Researcher: The target is a glycosyltransferase family 2 protein from Bacteroides graminisolvens, possibly a single domain of it: MTKWYTKYLEVFEKPIDSVPEQTVNEVRKKLMALQSKEPVVSVVLIAHNEETHLLACLWSLCDNTCPVPMEILTVNNNSTDKTTEVLDRLGATWFDEKLKGPGHARQCGLNHAKGKYHICIDADTMYPPHYIETHLKE

The starting design is a 71-residue minibinder: MKKRRIKVRREYDEDTGKYYLNVIIIEGDDIKRFRKELKSEPQPNAIRPVRVGDYLVLYYVDENNNAVVVD

Predicted structure:
Amino acid sequence: MTKWYTKYLEVFEKPIDSVPEQTVNEVRKKLMALQSKEPVVSVVLIAHNEETHLLACLWSLCDNTCPVPMEILTVNNNSTDKTTEVLDRLGATWFDEKLKGPGHARQCGLNHAKGKYHICIDADTMYPPHYIETHLKE
Amino acid sequence: MKKRRIKVRREYDEDTGKYYLNVIIIEGDDIKRFRKELKSEPQPNAIRPVRVGDYLVLYYVDENNNAVVVD
Repeated sequence: MTKWYTKYLEVFEKPIDSVPEQTVNEVRKKLMALQSKEPVVSVVLIAHNEETHLLACLWSLCDNTCPVPMEILTVNNNSTDKTTEVLDRLGATWFDEKLKGPGHARQCGLNHAKGKYHICIDADTMYPPHYIETHLKE
Repeated sequence: MKKRRIKVRREYDEDTGKYYLNVIIIEGDDIKRFRKELKSEPQPNAIRPVRVGDYLVLYYVDENNNAVVVD
């Protein structure tokens, strides 16, 4: 049985420049197509020095099967690596929060969220296809 | 032998106010112990890869908040 996370794991902890350009462009296309102008759910992702983790995370979110309109927002929180370059390469919607700490970053994301429902997630984690839908039912 | 057993346990440290993942890797008679600070608690059913030494350990958190090794 092929595990749902196998393809994301193959890019986990890899510099984005070492990932095939076709793969990066496909994720960019999927991520941008996922963003709704009128989202029901806002998925807020906090990133601090996640340059080698963001691709796997965001890719797994792009493959989610939740049927409602959504947006995925990323908050960059005091990164000193190539985190923002990766976000730009992937066409992510992101905001900068200079106040250090996950609480400030979460608040920044919630201040920009347009969705009725909010889900906060981590940039170093891979999410299964039904994750968002299951979380909304709570 | 290359047979590897991995055990993980989540820990809250009251002195630091932080969460850690305790990782034990057993390869025959060789036992290596790691303690890694967690940036946050993963949500149930999500897979977090964690680098400890030369190992990449996959874990998730079950419904009782216990860390469980994947493979």

What does the site look like?

Modeller: It is mostly loops. The target's W4, Y5, F12, M126 and Y127, with helical L9 and Y131, offer hydrophobic surface, while E13, E50, D122 and D124 supply negative charge. The binder meets them with a loop running through K39 to I47, its fourth and fifth strands, and its tail. All structures and binding effects here are computed, and only experiments could confirm them.

Researcher: What does L58M do, on the binder's fifth strand?

Modeller: It comes out behind the starting design in the prediction. Methionine lies against the target's Y5 and L9 just as leucine does, but binder Q43 loses touch with target Y131. Branched, less flexible leucine may fit this patch better.

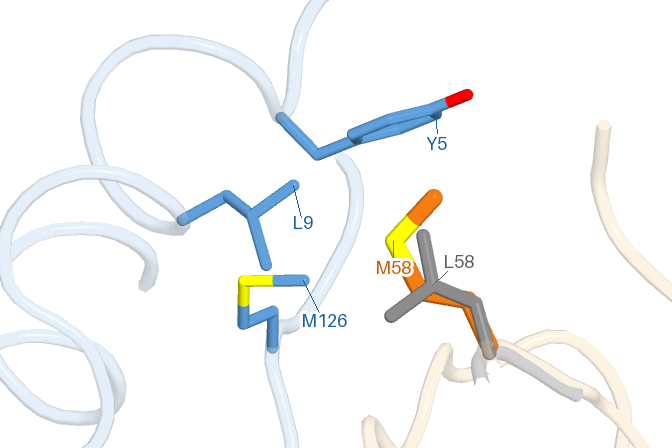
L58M beside target Y5, L9 and M126, with the old side chain gray, the new one orange and target residues blue. Here and below, any dashes link polar atoms that lie close in one sampled model; the text counts only contacts that most of the models share.

Researcher: And P42L+A46R, in the binder's loop?

Modeller: That design falls far behind, with no reliable placement on the target. In the baseline, binder P42 grazes target D122 and A46 nestles against target Y127. Arginine may be too bulky there, or the loop may need proline's stiffness; the pair cannot tell us which.

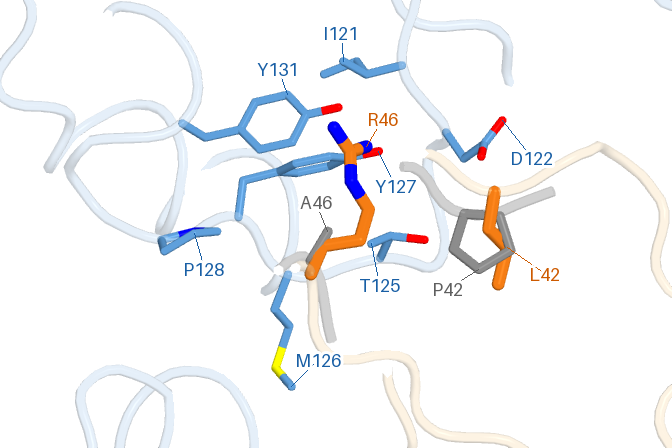
P42L+A46R laid onto the baseline's pose, near target D122, T125, M126, Y127 and Y131.

Researcher: What about R51N+L58M?

Modeller: The prediction puts it far behind, and its binding mode is uncertain. Neutral asparagine cannot reproduce the salt bridge from binder R51 to target E13. Since L58M alone is a milder setback, losing that bridge probably adds to the damage.

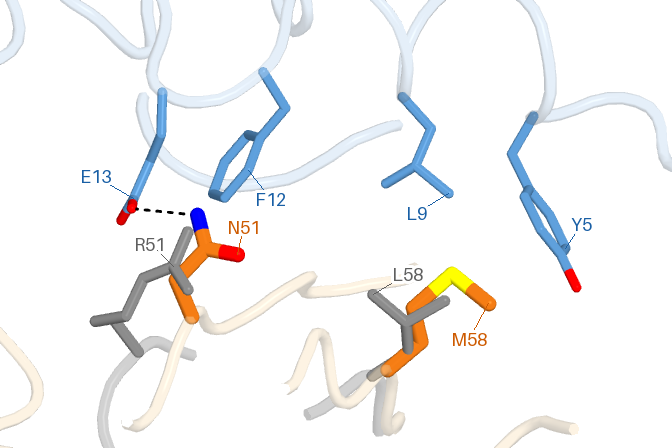
R51N+L58M with target Y5, L9, F12 and E13.

Researcher: How does R48I+L58Y fare?

Modeller: It comes out far behind, without a trustworthy docked structure. Binder R48 forms salt bridges with target D122 and D124 and a hydrogen bond to T125, none of which an isoleucine side chain can make. Tyrosine might also crowd target Y5 and L9, so either edit could be responsible.

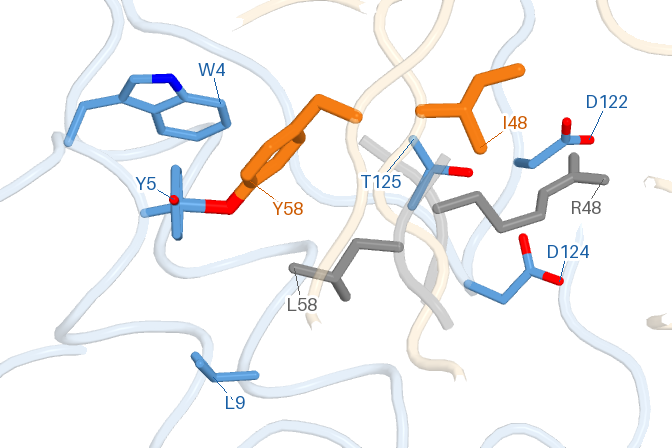
R48I+L58Y with target W4, Y5, L9, D122, D124 and T125.

Researcher: What happens with A46G alone?

Modeller: It lands far behind, and the prediction cannot settle on a bound arrangement. Glycine removes the methyl group that rests on target Y127 and lets the backbone move more freely. Either effect could unseat the loop.

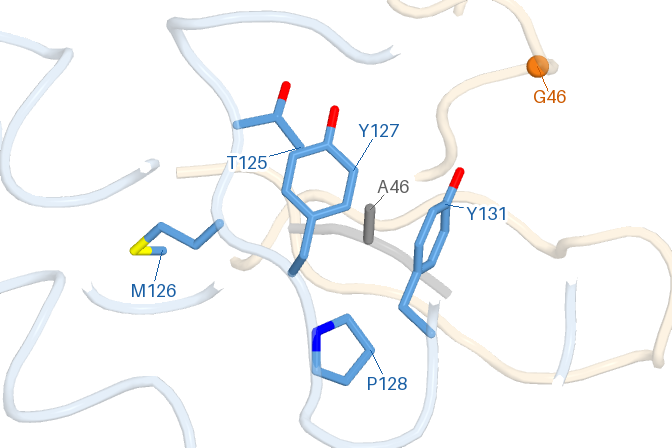
A46G laid onto the baseline's pose, near target T125, M126, Y127, P128 and Y131.

Researcher: And N45G, next door?

Modeller: This design comes out ahead in the prediction and becomes the baseline. Both residues only brush target P128, and binder R48 actually loses its close packing against target D124 while keeping the salt bridge. The contacts do not explain the gain.

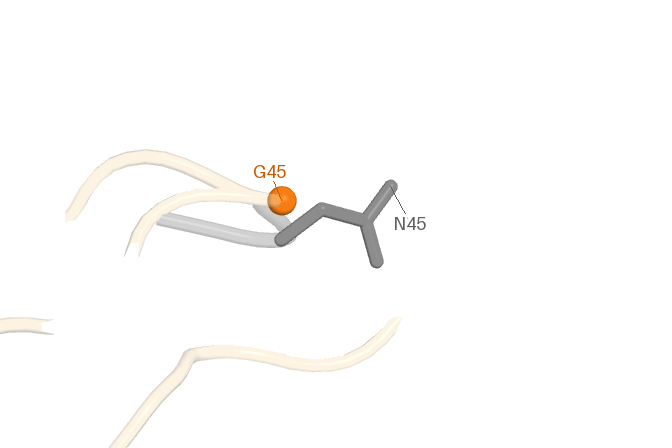
N45G, with no target residue close enough to draw.

Researcher: What does R10P do, in the first strand?

Modeller: It comes out about level, so the baseline stays. Neither residue at binder position 10 has a lasting contact with the target. Elsewhere, binder Q43 gains contact with target Y127 while binder P49 slips off target L9.

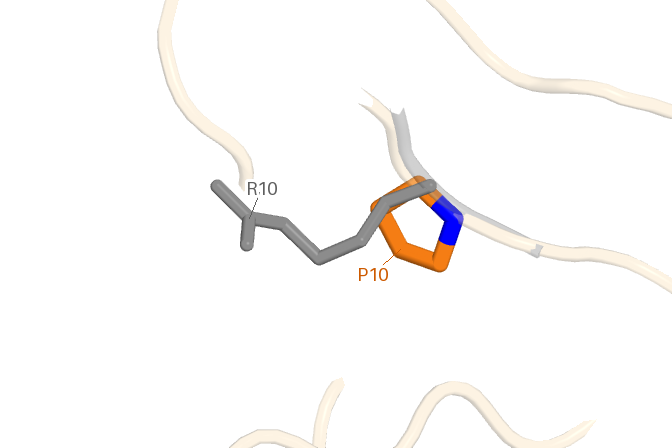
R10P, with no target residue near enough to show.

Researcher: How about R48F, in the fourth strand?

Modeller: The prediction places it behind. Phenylalanine leans on target T125 but gives up arginine's hydrogen bond there and its salt bridges to D122 and D124. Binder K39 picks up a bridge to D124, and binder P49 leaves target L9. This acidic patch appears to prefer a positive partner to a hydrophobic ring.

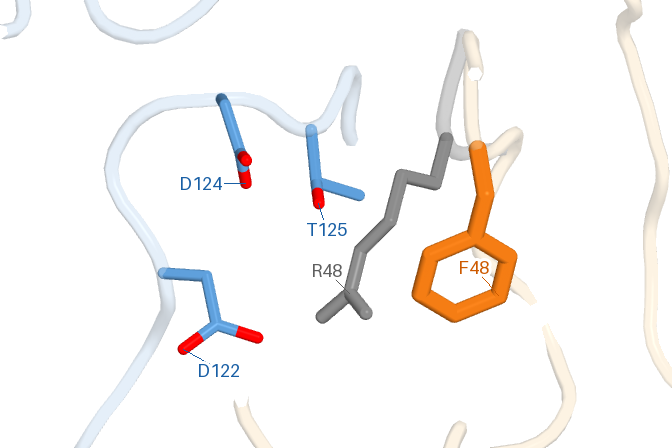
R48F with target D122, D124 and T125.

Researcher: And L56D, in the fifth strand?

Modeller: It drops far behind, with no dependable model of the complex. Binder L56 normally covers target F12. Aspartate puts a charge against that aromatic ring and near the negative E13, which is probably a poor match on both grounds.

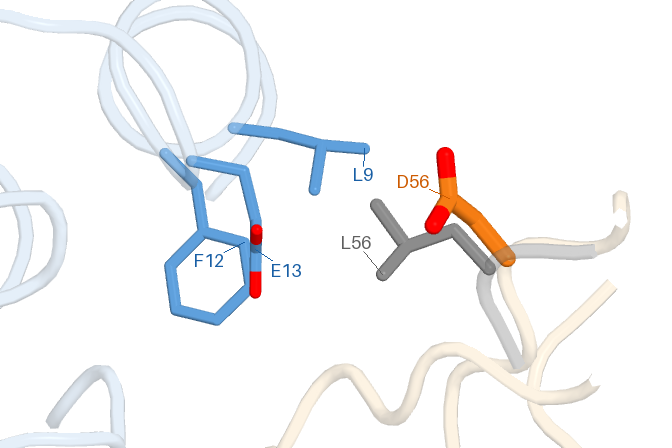
L56D with target L9, F12 and E13.

Researcher: What comes of E41M, in the loop?

Modeller: It comes out behind in the prediction. Glutamate and methionine alike only skim target D122, but binder A46 loses a contact it has with target Y131 in the baseline. That suggests an indirect shift of the loop.

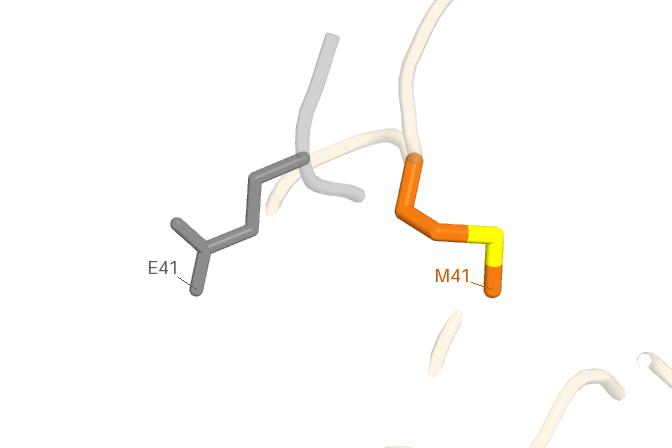
E41M, with no target residue within drawing range.

Researcher: What does L58M do now that the baseline carries N45G?

Modeller: It again finishes behind. Methionine keeps leucine's contacts with target Y5 and L9, and no others are lost. The contacts offer no explanation, but the preference for leucine holds in both backgrounds.

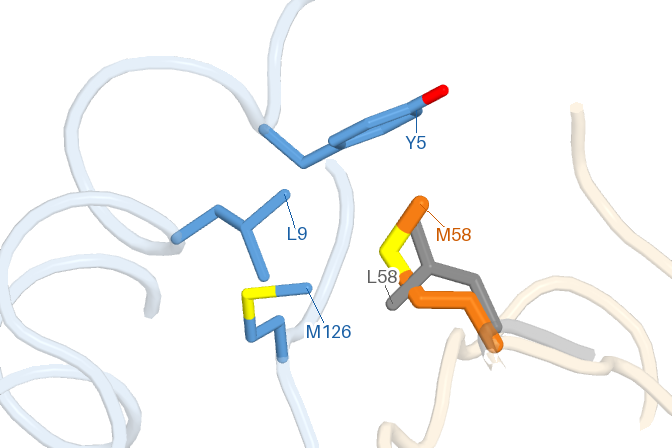
L58M with target Y5, L9 and M126.

Researcher: And Y59F, its neighbour on the strand?

Modeller: The prediction puts it ahead, and it joins N45G in the baseline. Neither ring holds a contact with the target. However, binder K39 gains a hydrogen bond to the backbone of target N49 and packs against E50, while binder R48 settles back against target D124. Removing the hydroxyl may subtly adjust how the binder presents these side chains.

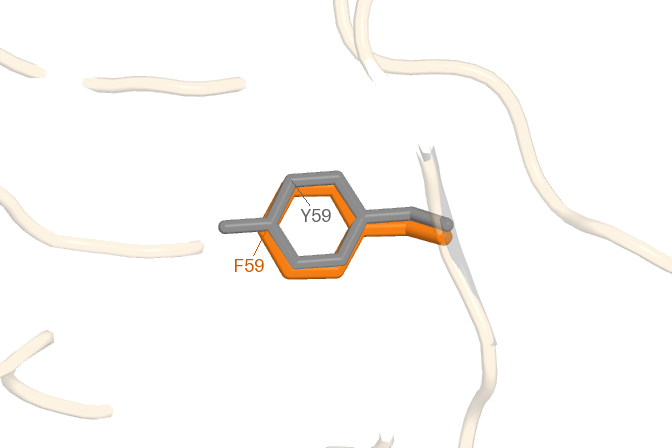
Y59F, with no target residue close enough to draw.

Researcher: How does K39L do, in the loop?

Modeller: It comes out far behind. Lysine's charged tip hydrogen-bonds to the backbone of target H48 and N49 and forms a salt bridge with E50. Leucine loses all of that and merely rests against target D124, while binder P49 comes off target L9. The position seems to need a long, positively charged hydrogen-bond donor.

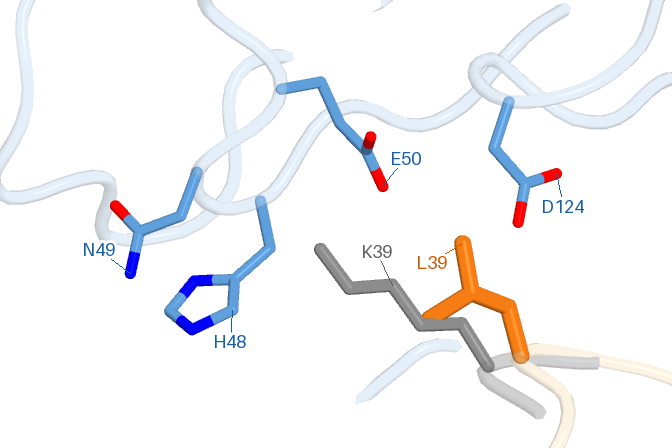
K39L with target H48, N49, E50 and D124.

Researcher: What about G45Y?

Modeller: That design ends up far behind in the prediction. Glycine lightly touches target P128 and Y131, and tyrosine makes equally faint contact with W4 and P128. Binder Q43 gains a hydrogen bond to the backbone of target C120, but binder K39 loses its bond to target N49 and its packing against E50. The large ring may push the loop out of position.

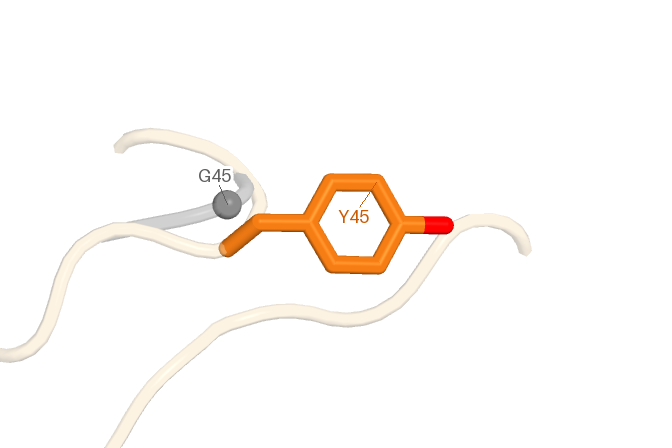
G45Y, with no target residue near enough to show.

Researcher: And R10P on the present baseline?

Modeller: It is roughly even once more and is not kept. Binder position 10 still stays clear of the target, and a new hydrogen bond from binder Q43 to target Y131 brings no evident advantage.

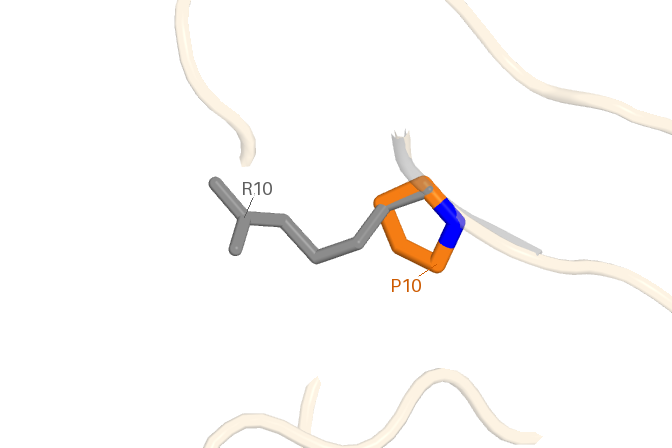
R10P, with no target residue within drawing range.

Researcher: What does D15K+P44K do, across two loops?

Modeller: It falls far behind. Binder position 15 has no stable target contact either way, and K44 just grazes target Y131 and H135, where proline grazes Y131. Binder Q43 gains hydrogen bonds to target Y127 and the C120 backbone, and packs against Y127, while binder K39 loses its N49 bond and E50 packing. As with G45Y, the loop seems to shift at K39's expense, though neither edit can be singled out.

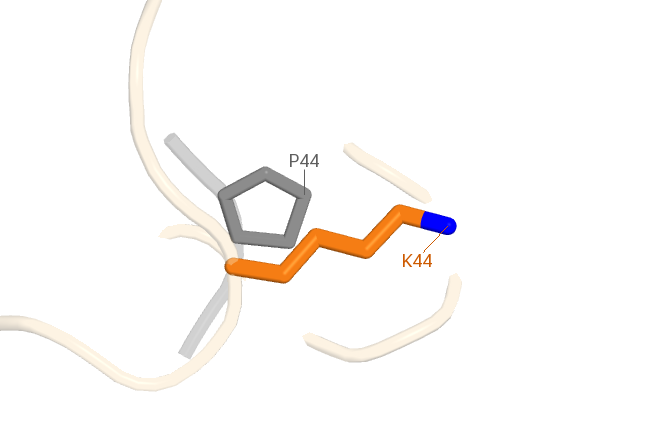
The P44K edit of this pair, with no target residue close enough to draw.

Researcher: And Q43P+P44K?

Modeller: This pair comes out ahead in the prediction, and both edits enter the baseline. Binder Q43 only brushes target Y131, whereas P43 sits against target T125. K44 stays at the fringe of Y131, like the proline it replaces. Moving the proline back one position may shape the loop more suitably, but the gain belongs to the pair. P44K evidently can fare very differently depending on its partner.

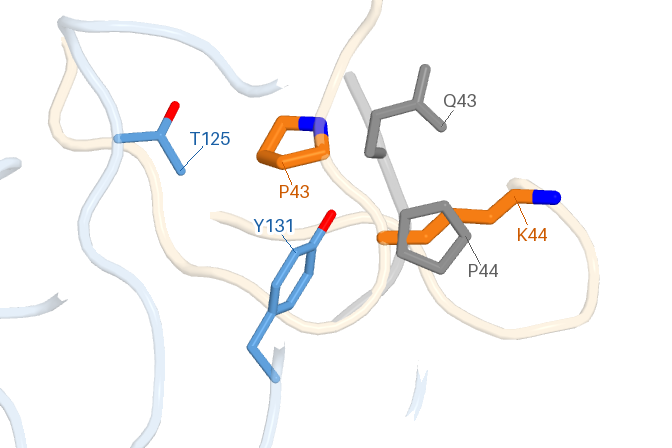
Q43P+P44K with target T125 and Y131.

Researcher: What about D30K, in the third strand?

Modeller: It comes out level and is left out. Neither aspartate nor lysine engages the target, so reversing this charge appears to matter little.

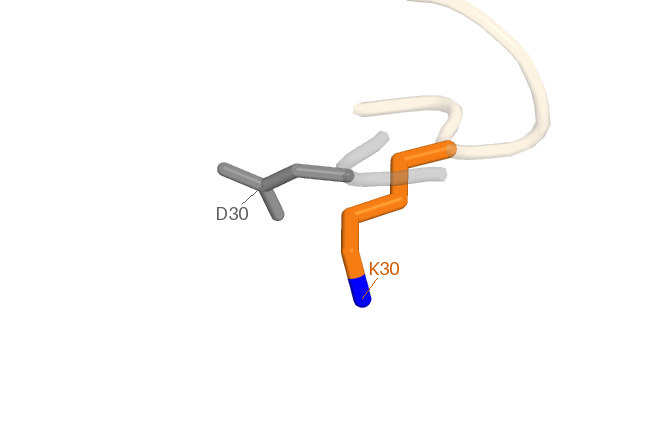
D30K, with no target residue near enough to show.

Researcher: And G45N+E63D?

Modeller: The prediction is essentially a tie, so the baseline stands. Asparagine skims target P128 and Y131 as glycine does, and binder position 63 stays off the interface. Glycine's earlier advantage may depend on the surrounding sequence, although E63D clouds the comparison.

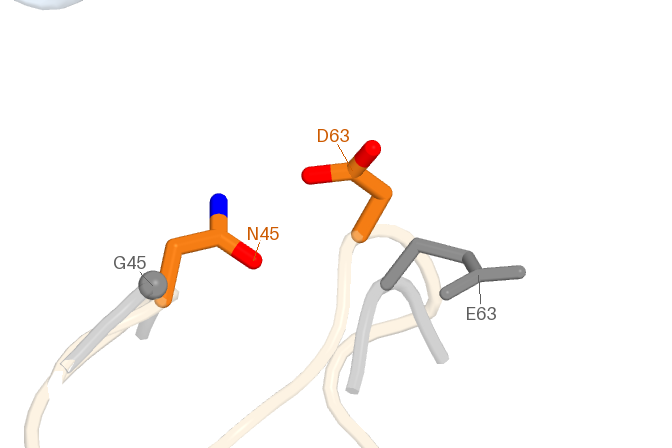
G45N+E63D, with no target residue within drawing range.

Researcher: Which design is best overall?

Modeller: The one carrying Q43P+P44K+N45G+Y59F, which comes out far ahead of the start and has a confidently predicted interface. Its sequence is: MKKRRIKVRREYDEDTGKYYLNVIIIEGDDIKRFRKELKSEPPKGAIRPVRVGDYLVLFYVDENNNAVVVD

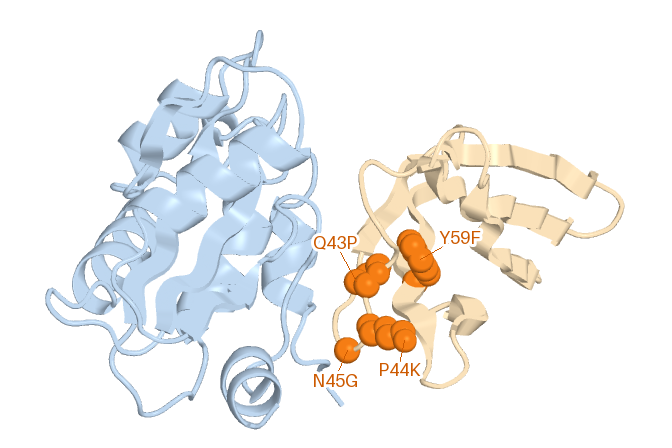
The final complex, with the target pale blue, the binder pale orange and side chains that differ from the start as orange spheres.

Researcher: So what does this target want from a binder?

Modeller: The predictions favor long, positive side chains facing its acidic residues: binder K39 at target E50 and the neighbouring backbone, R48 at D122 and D124, and probably R51 at E13. They also favor leucine at binder 56 and 58, against target F12, Y5 and L9. Binder I47, P49 and V70 complete the hydrophobic cover, with I47 also bonding backbone to backbone with target M126, and binder S40 hydrogen-bonds to target D122. Those four positions are never edited, so their preferences are untested.

In the binder's loop, the predictions favor alanine at 46 against target Y127 and Y131, a small residue at 45, and P43 paired with K44. Phenylalanine is preferred to tyrosine at 59, apparently for indirect reasons. They argue against hydrophobic replacements for K39 or R48, aspartate at 56, methionine at 41 or 58, glycine at 46 and a bulky ring at 45.